# Nanobody variants against a Pseudomonadota ABM domain-containing protein

The nanobody covered a largely hydrophobic surface of the target, an ABM domain-containing protein from Pseudomonadota, where a helical segment ran beside the C-terminal β-strand. Charged side chains bordered this patch, and part of the strand's backbone was open to hydrogen bonding.

Target sequence: MGIKFIVAVITTEPAHADAVEQALQAAVPAVRAEPGCIQYDLHRDQSKPGRFVMIEQWSNEQALKAHGEAEAFRKLSALLSGRASLEITDLAKIA

Starting nanobody sequence: QVQLQESGGGLVQPGGSLRLSCAASGFTINSDRMSWVRQAPGEGREWVSSILVIYDTKYYADSVKGRFTIARDNVKNTLYLLMDSLKSDDTAVYYCARTDILGSPASWGQGTQVTVSS

All structures and effects on binding were computed, and none was measured in the laboratory. Residues are numbered sequentially along each chain, without an antibody numbering scheme.

In the starting model, the binder's CDR1 met the strand at target Ile88, CDR2 reached from the sheet across to the helical residues, and CDR3 lay along target Ser85 and Leu86.

## Trial 1. I54Y

I54Y was predicted to weaken binding greatly relative to the starting design. Ile54 in CDR2 had rested against Ile6, Ile88 and Asp90 of the target's sheet, whereas the tyrosine variant could not be placed reliably. The aromatic ring may have been too bulky for this spot, and isoleucine was kept.

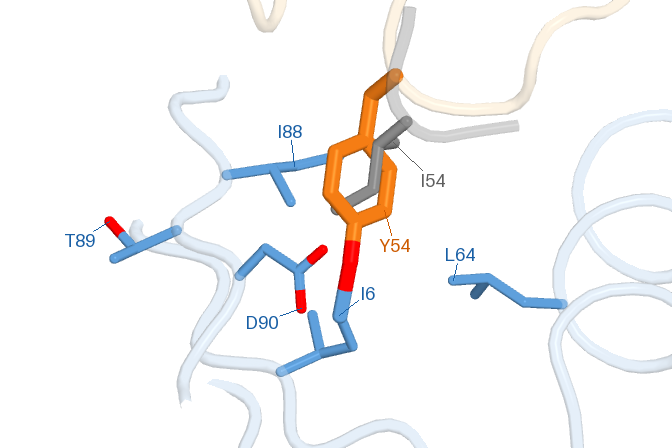
Binder mutation I54Y, with the old side chain in gray, the new one in orange, and target Ile6, Leu64, Ile88, Thr89 and Asp90 in blue. These views use one predicted model apiece and draw its polar contacts as dashes; the text counts only contacts that most of the models share.

## Trial 2. T57V

T57V outperformed the starting design in silico and became the best design so far. Thr57 in CDR2 had only grazed target Lys65, Gly68 and Glu69, while valine settled against Gly68 and Glu69. Exchanging a hydroxyl for a methyl preserved the branched shape and probably suited close packing on the helix.

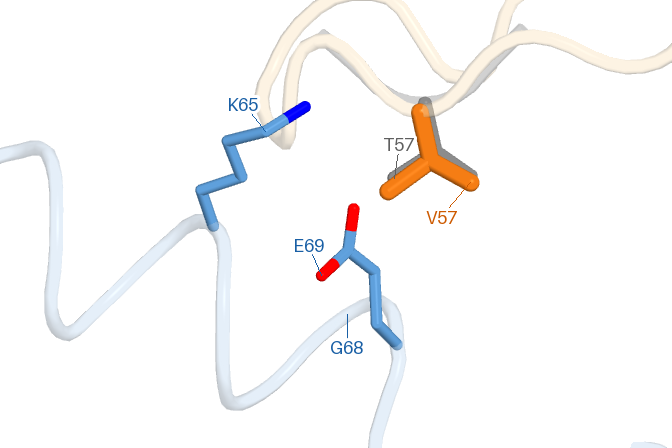
T57V beside target Lys65, Gly68 and Glu69.

## Trial 3. N30H+Y55V

The N30H+Y55V variant was expected to be a much weaker binder than the best design so far. Asn30 in CDR1 had lightly touched target Asp90, and Tyr55 in CDR2 had contacted target Leu64, His67, Gly68, Phe73 and Ile88. No dependable binding arrangement emerged for the variant. Loss of the broad aromatic ring was the likelier cause, although this trial did not separate the mutations.

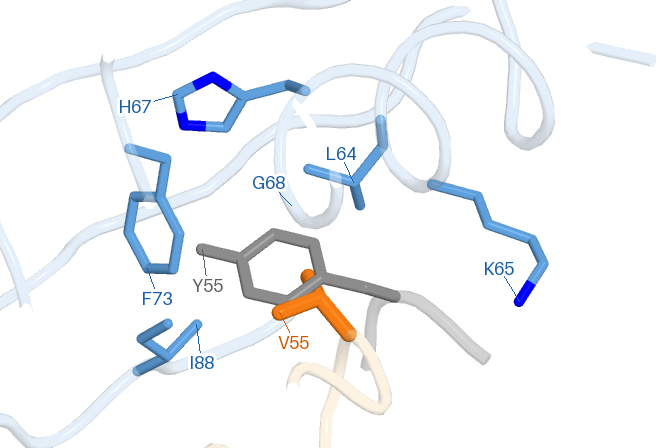
Y55V among target Leu64, His67, Gly68, Phe73 and Ile88.

## Trial 4. S31G+D32Y

S31G+D32Y, both in CDR1, was predicted to improve binding and was carried forward. Ser31 had packed against target Ile88 and hydrogen-bonded to its backbone, while glycine scarcely reached it. Neither residue at position 32 held a steady target contact.

Elsewhere, binder Asn30 gained a hydrogen bond to target Asp90, and binder Ile101 gained a backbone-to-backbone hydrogen bond with target Leu86. The pair may therefore have acted indirectly, through the seating of the loops, but neither mutation could be credited alone.

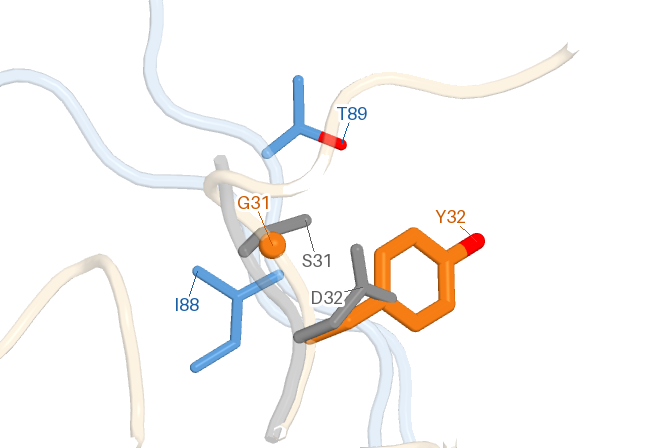
S31G+D32Y with target Ile88 and Thr89.

## Trial 5. D56T

D56T left predicted binding essentially unchanged and was not adopted. In the best design so far, Asp56 in CDR2 lay against target Lys65 and formed a salt bridge with it, whereas threonine made only a glancing contact. The ion pair apparently added little, as is common when water competes for the charges.

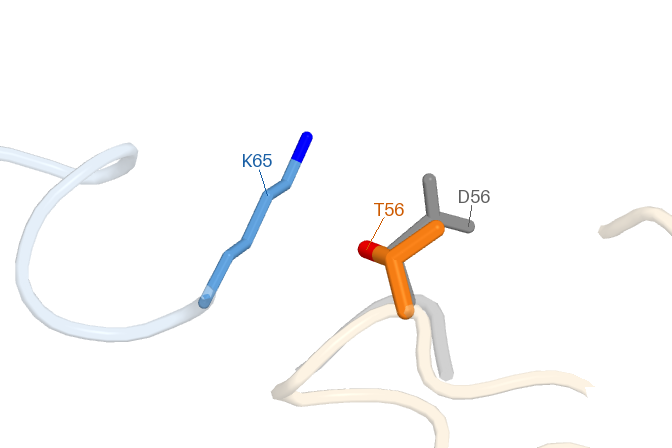
D56T next to target Lys65.

## Trial 6. V57T+I101V

V57T+I101V was inferior by the score to the best design so far. Threonine at binder position 57 gave up the packing on target Gly68 and only skimmed Glu69. In CDR3, the shorter Val101 kept its backbone hydrogen bond and its contacts with target Leu86 and Ile88, but no longer reached Phe73. Since trial 2 had already favored valine at 57, the separate cost of I101V remained uncertain.

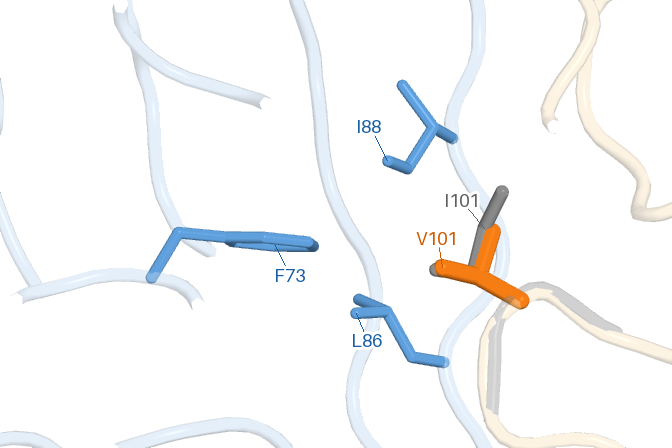
I101V with target Phe73, Leu86 and Ile88.

## Trial 7. G31F

G31F was predicted to impair binding severely. Where glycine had hardly met target Ile88, phenylalanine lay against both Ile88 and Thr89. However, binder Ile54 lost contact with target Ile6, and binder Ile101 lost its backbone hydrogen bond with target Leu86. Accommodating the ring in CDR1 probably disturbed the fit of the other loops.

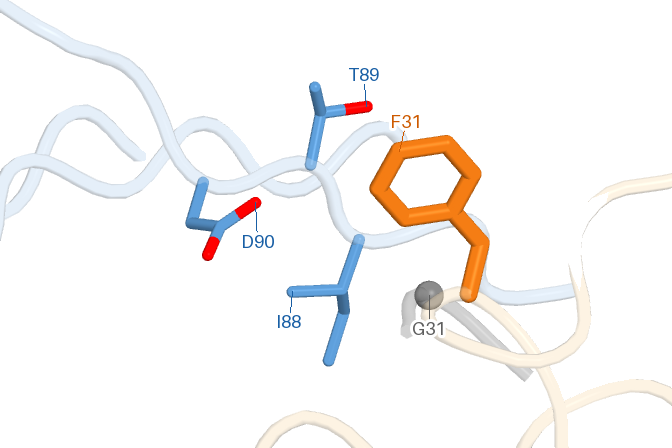
G31F beside target Ile88, Thr89 and Asp90.

## Trial 8. N30S+V57A

N30S+V57A underperformed the best design so far in silico. Serine at binder position 30 lost the hydrogen bond to target Asp90, and alanine at 57 replaced the packing on target Gly68 and Glu69 with a faint contact to Glu69. Both side chains seemed too short for their partners, though their shares of the loss were unresolved.

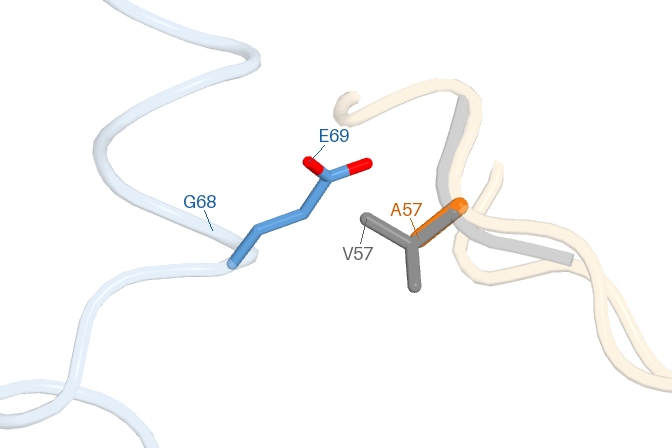
V57A near target Gly68 and Glu69.

## Trial 9. G31M

With G31M, the nanobody was expected to be a weaker binder. Glycine had made marginal contact with target Ile88, and methionine brushed Glu87, Ile88 and Thr89 without settling on any of them. A long, flexible side chain in CDR1 may have lost freedom of movement with little packing in return.

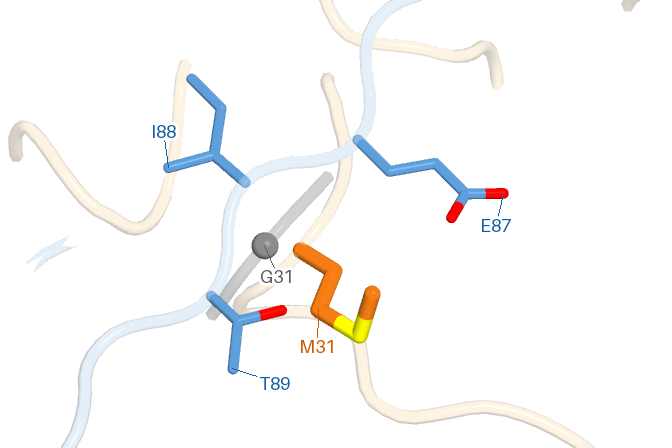
G31M alongside target Glu87, Ile88 and Thr89.

## Trial 10. I54R

I54R was predicted to weaken binding. Arginine retained the isoleucine's contacts with target Ile6, Ile88 and Asp90, reached Leu64, and formed salt bridges with Glu61 and Asp90. These contacts did not explain the result. One possibility was that removing water from a charged group beside hydrophobic residues cost more than the salt bridges returned.

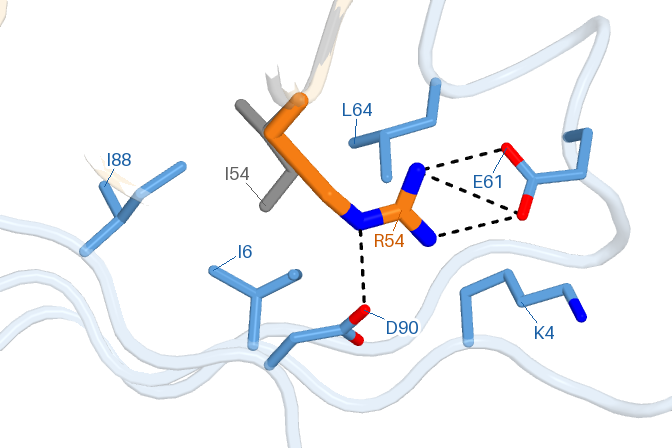
I54R among target Ile6, Glu61, Leu64, Ile88 and Asp90.

## Trial 11. Y55I

Y55I was far inferior by the score. Isoleucine kept the tyrosine's contact with target Leu64 but lost His67, Gly68, Phe73 and Ile88. The interface also rearranged: binder Leu52 met target Phe73, binder Ile54 moved from target Ile6 to Thr89, and binder Tyr59 hydrogen-bonded to the backbone of target Gly68, while binder Asn30 lost its bond to target Asp90. Consistent with trial 3, a smaller aliphatic residue seemed unable to span helix and strand as the ring had.

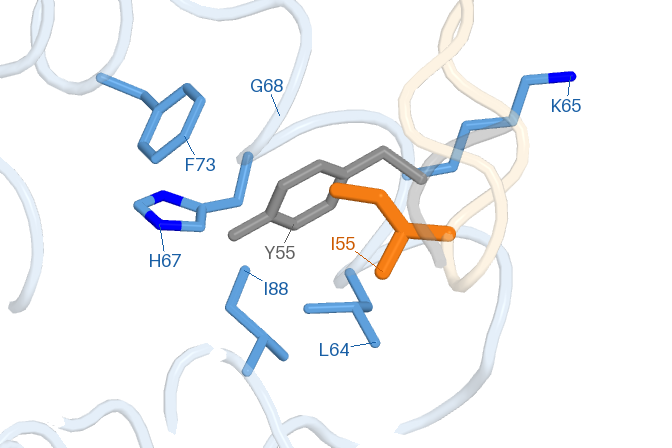
Y55I with target Leu64, His67, Gly68, Phe73 and Ile88.

## Trial 12. G31V

G31V was predicted to strengthen binding and gave the new best design so far. Valine packed against target Ile88, which glycine had only brushed, although binder Ile54 lost its contact with target Ile6. A compact hydrophobic side chain probably filled the space between CDR1 and the strand without the bulk of phenylalanine or the length of methionine.

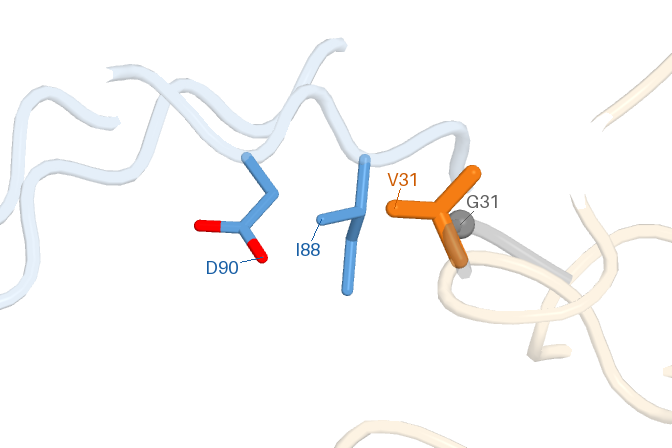
G31V beside target Ile88 and Asp90.

## Trial 13. D100L

D100L underperformed in silico by a wide margin. Asp100 in CDR3 had contacted target Ser85 and hydrogen-bonded to the backbone of Leu86, but the leucine variant's position on the target was uncertain. A leucine side chain cannot form hydrogen bonds, so the mutation plausibly removed a polar anchor at the strand's edge.

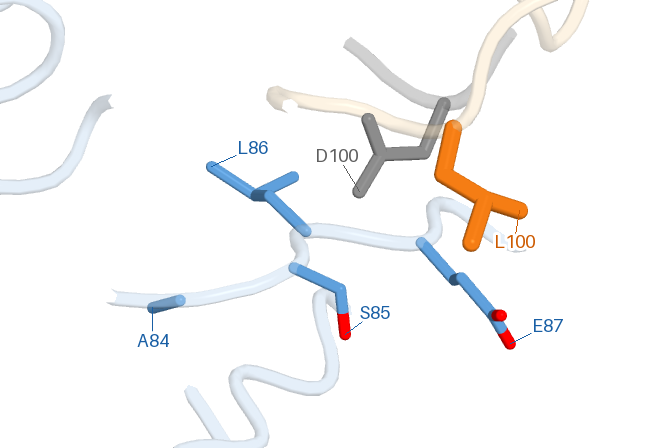
The D100L variant laid onto the earlier design's pose, with target Ala84, Ser85, Leu86 and Glu87.

## Trial 14. V31W

V31W yielded what was expected to be a far weaker binder. Tryptophan rested on target Asp90 in place of the valine's partner, Ile88, and the hydrogen bond from binder Asn30 to Asp90 disappeared. As with phenylalanine, a large ring here appeared to make its own contact at the expense of existing ones.

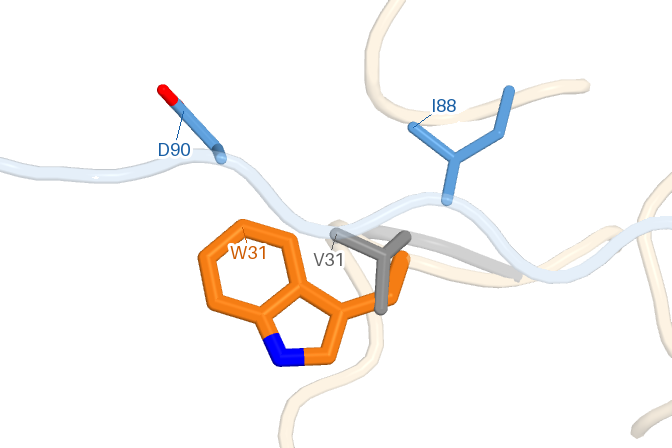
V31W near target Ile88 and Asp90.

## Trial 15. V57L

V57L was predicted to impair binding sharply. Binder Val57 had fitted against target Gly68 and Glu69, whereas the leucine variant gave no trustworthy model of the complex. Leucine is longer and branches farther from the backbone, so it may not have fitted this close approach to the helix.

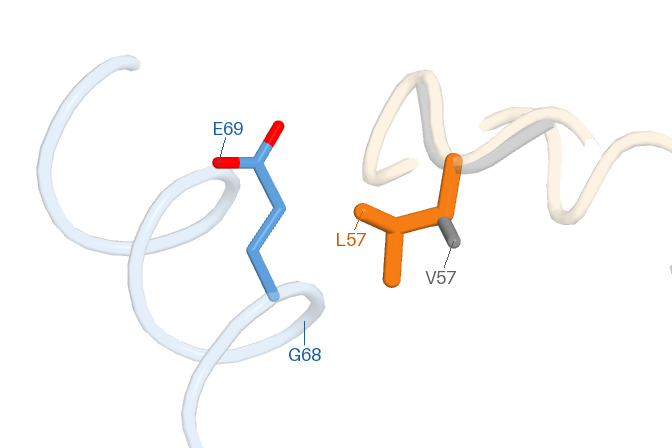
The V57L variant superposed on the earlier design's pose, with target Gly68 and Glu69.

## Trial 16. S104T

S104T performed about as well in silico as the best design so far, and serine was retained. Ser104 in CDR3 had no persistent target contact, and threonine only just reached target Ala84 and Ser85. The position seemed too peripheral for an added methyl group to matter.

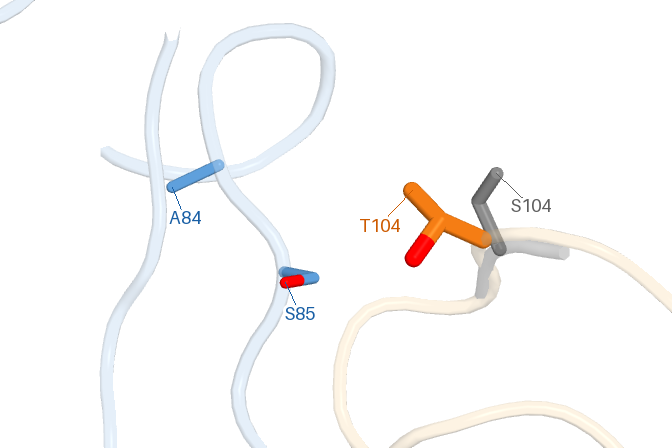
S104T near target Ala84 and Ser85.

## Trial 17. I101W

I101W was markedly inferior by the score. Tryptophan still contacted target Leu86 and Ile88 but lacked the isoleucine's backbone hydrogen bond with Leu86. Binder Ile54 and Tyr55 also lost their packing on target Ile88, as did binder Asp100 on target Ser85. The large indole probably wedged the loops away from the strand.

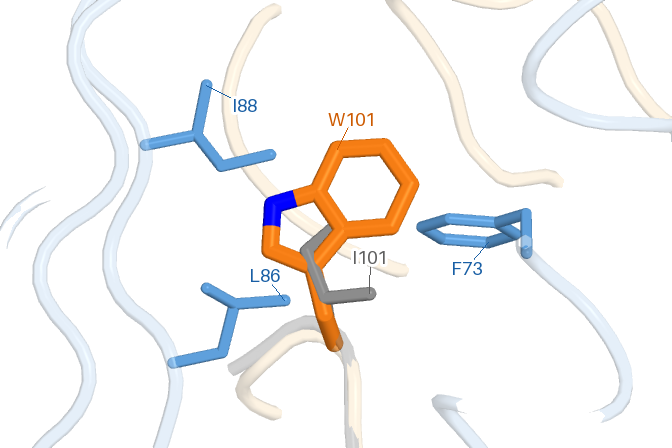
I101W among target Phe73, Leu86 and Ile88.

## Trial 18. I54M

I54M was predicted to weaken binding greatly. In the best design so far, binder Ile54 contacted target Leu64, Ile88 and Asp90. Methionine kept these and added Ile6, so the local contacts did not account for the outcome. The backbone hydrogen bond between binder Ile101 and target Leu86 was lost, suggesting that the longer side chain altered how the nanobody sat.

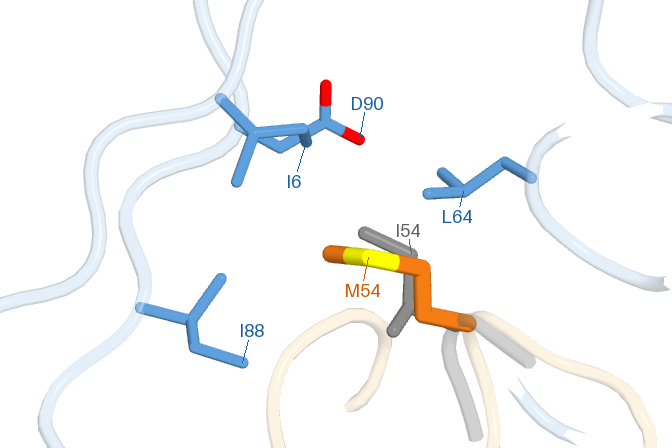
I54M with target Ile6, Leu64, Ile88 and Asp90.

## Final design

The best design overall came from trial 12 and differed from the start by S31V+D32Y+T57V. It was expected to be a much stronger binder than the starting nanobody, and its interface was modelled with confidence.

Final nanobody sequence: QVQLQESGGGLVQPGGSLRLSCAASGFTINVYRMSWVRQAPGEGREWVSSILVIYDVKYYADSVKGRFTIARDNVKNTLYLLMDSLKSDDTAVYYCARTDILGSPASWGQGTQVTVSS

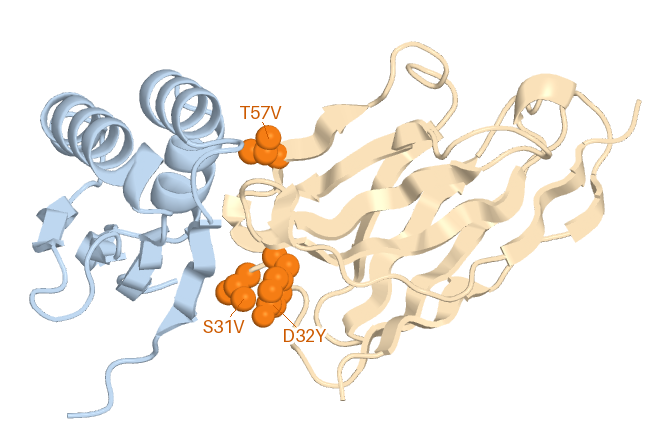
The whole final complex, with the target in pale blue, the binder in pale orange and the side chains that differ from the start as orange spheres.

## What the predictions favored

The predictions favored closely fitted hydrophobic side chains around target Ile88: a compact valine at binder position 31, isoleucines at 54 and 101, and a tyrosine at 55 that also reached the helical residues. Valine at 57 suited the helix at target Gly68 and Glu69. Binder Leu102 covered target Ser77, Leu80 and Ala84 to Leu86, but was never varied.

Hydrogen bonds along the strand accompanied this packing, from binder Asp100 and the Ile101 backbone to the backbone of target Leu86, and from binder Asn30 to target Asp90. Binder positions 56 and 104 tolerated threonine, and the contribution of Tyr32 was never isolated. Framework Arg72 lay near the like-charged target Lys65, a possible liability that went untested.

The predictions disfavored long or aromatic side chains at binder positions 31 and 54, aliphatic replacements for Tyr55, leucine at 57 or 100, and tryptophan at 101. Added contacts, even salt bridges, did not ensure better predicted binding. The favored side chains filled the available space while leaving the hydrogen bonds to the strand intact.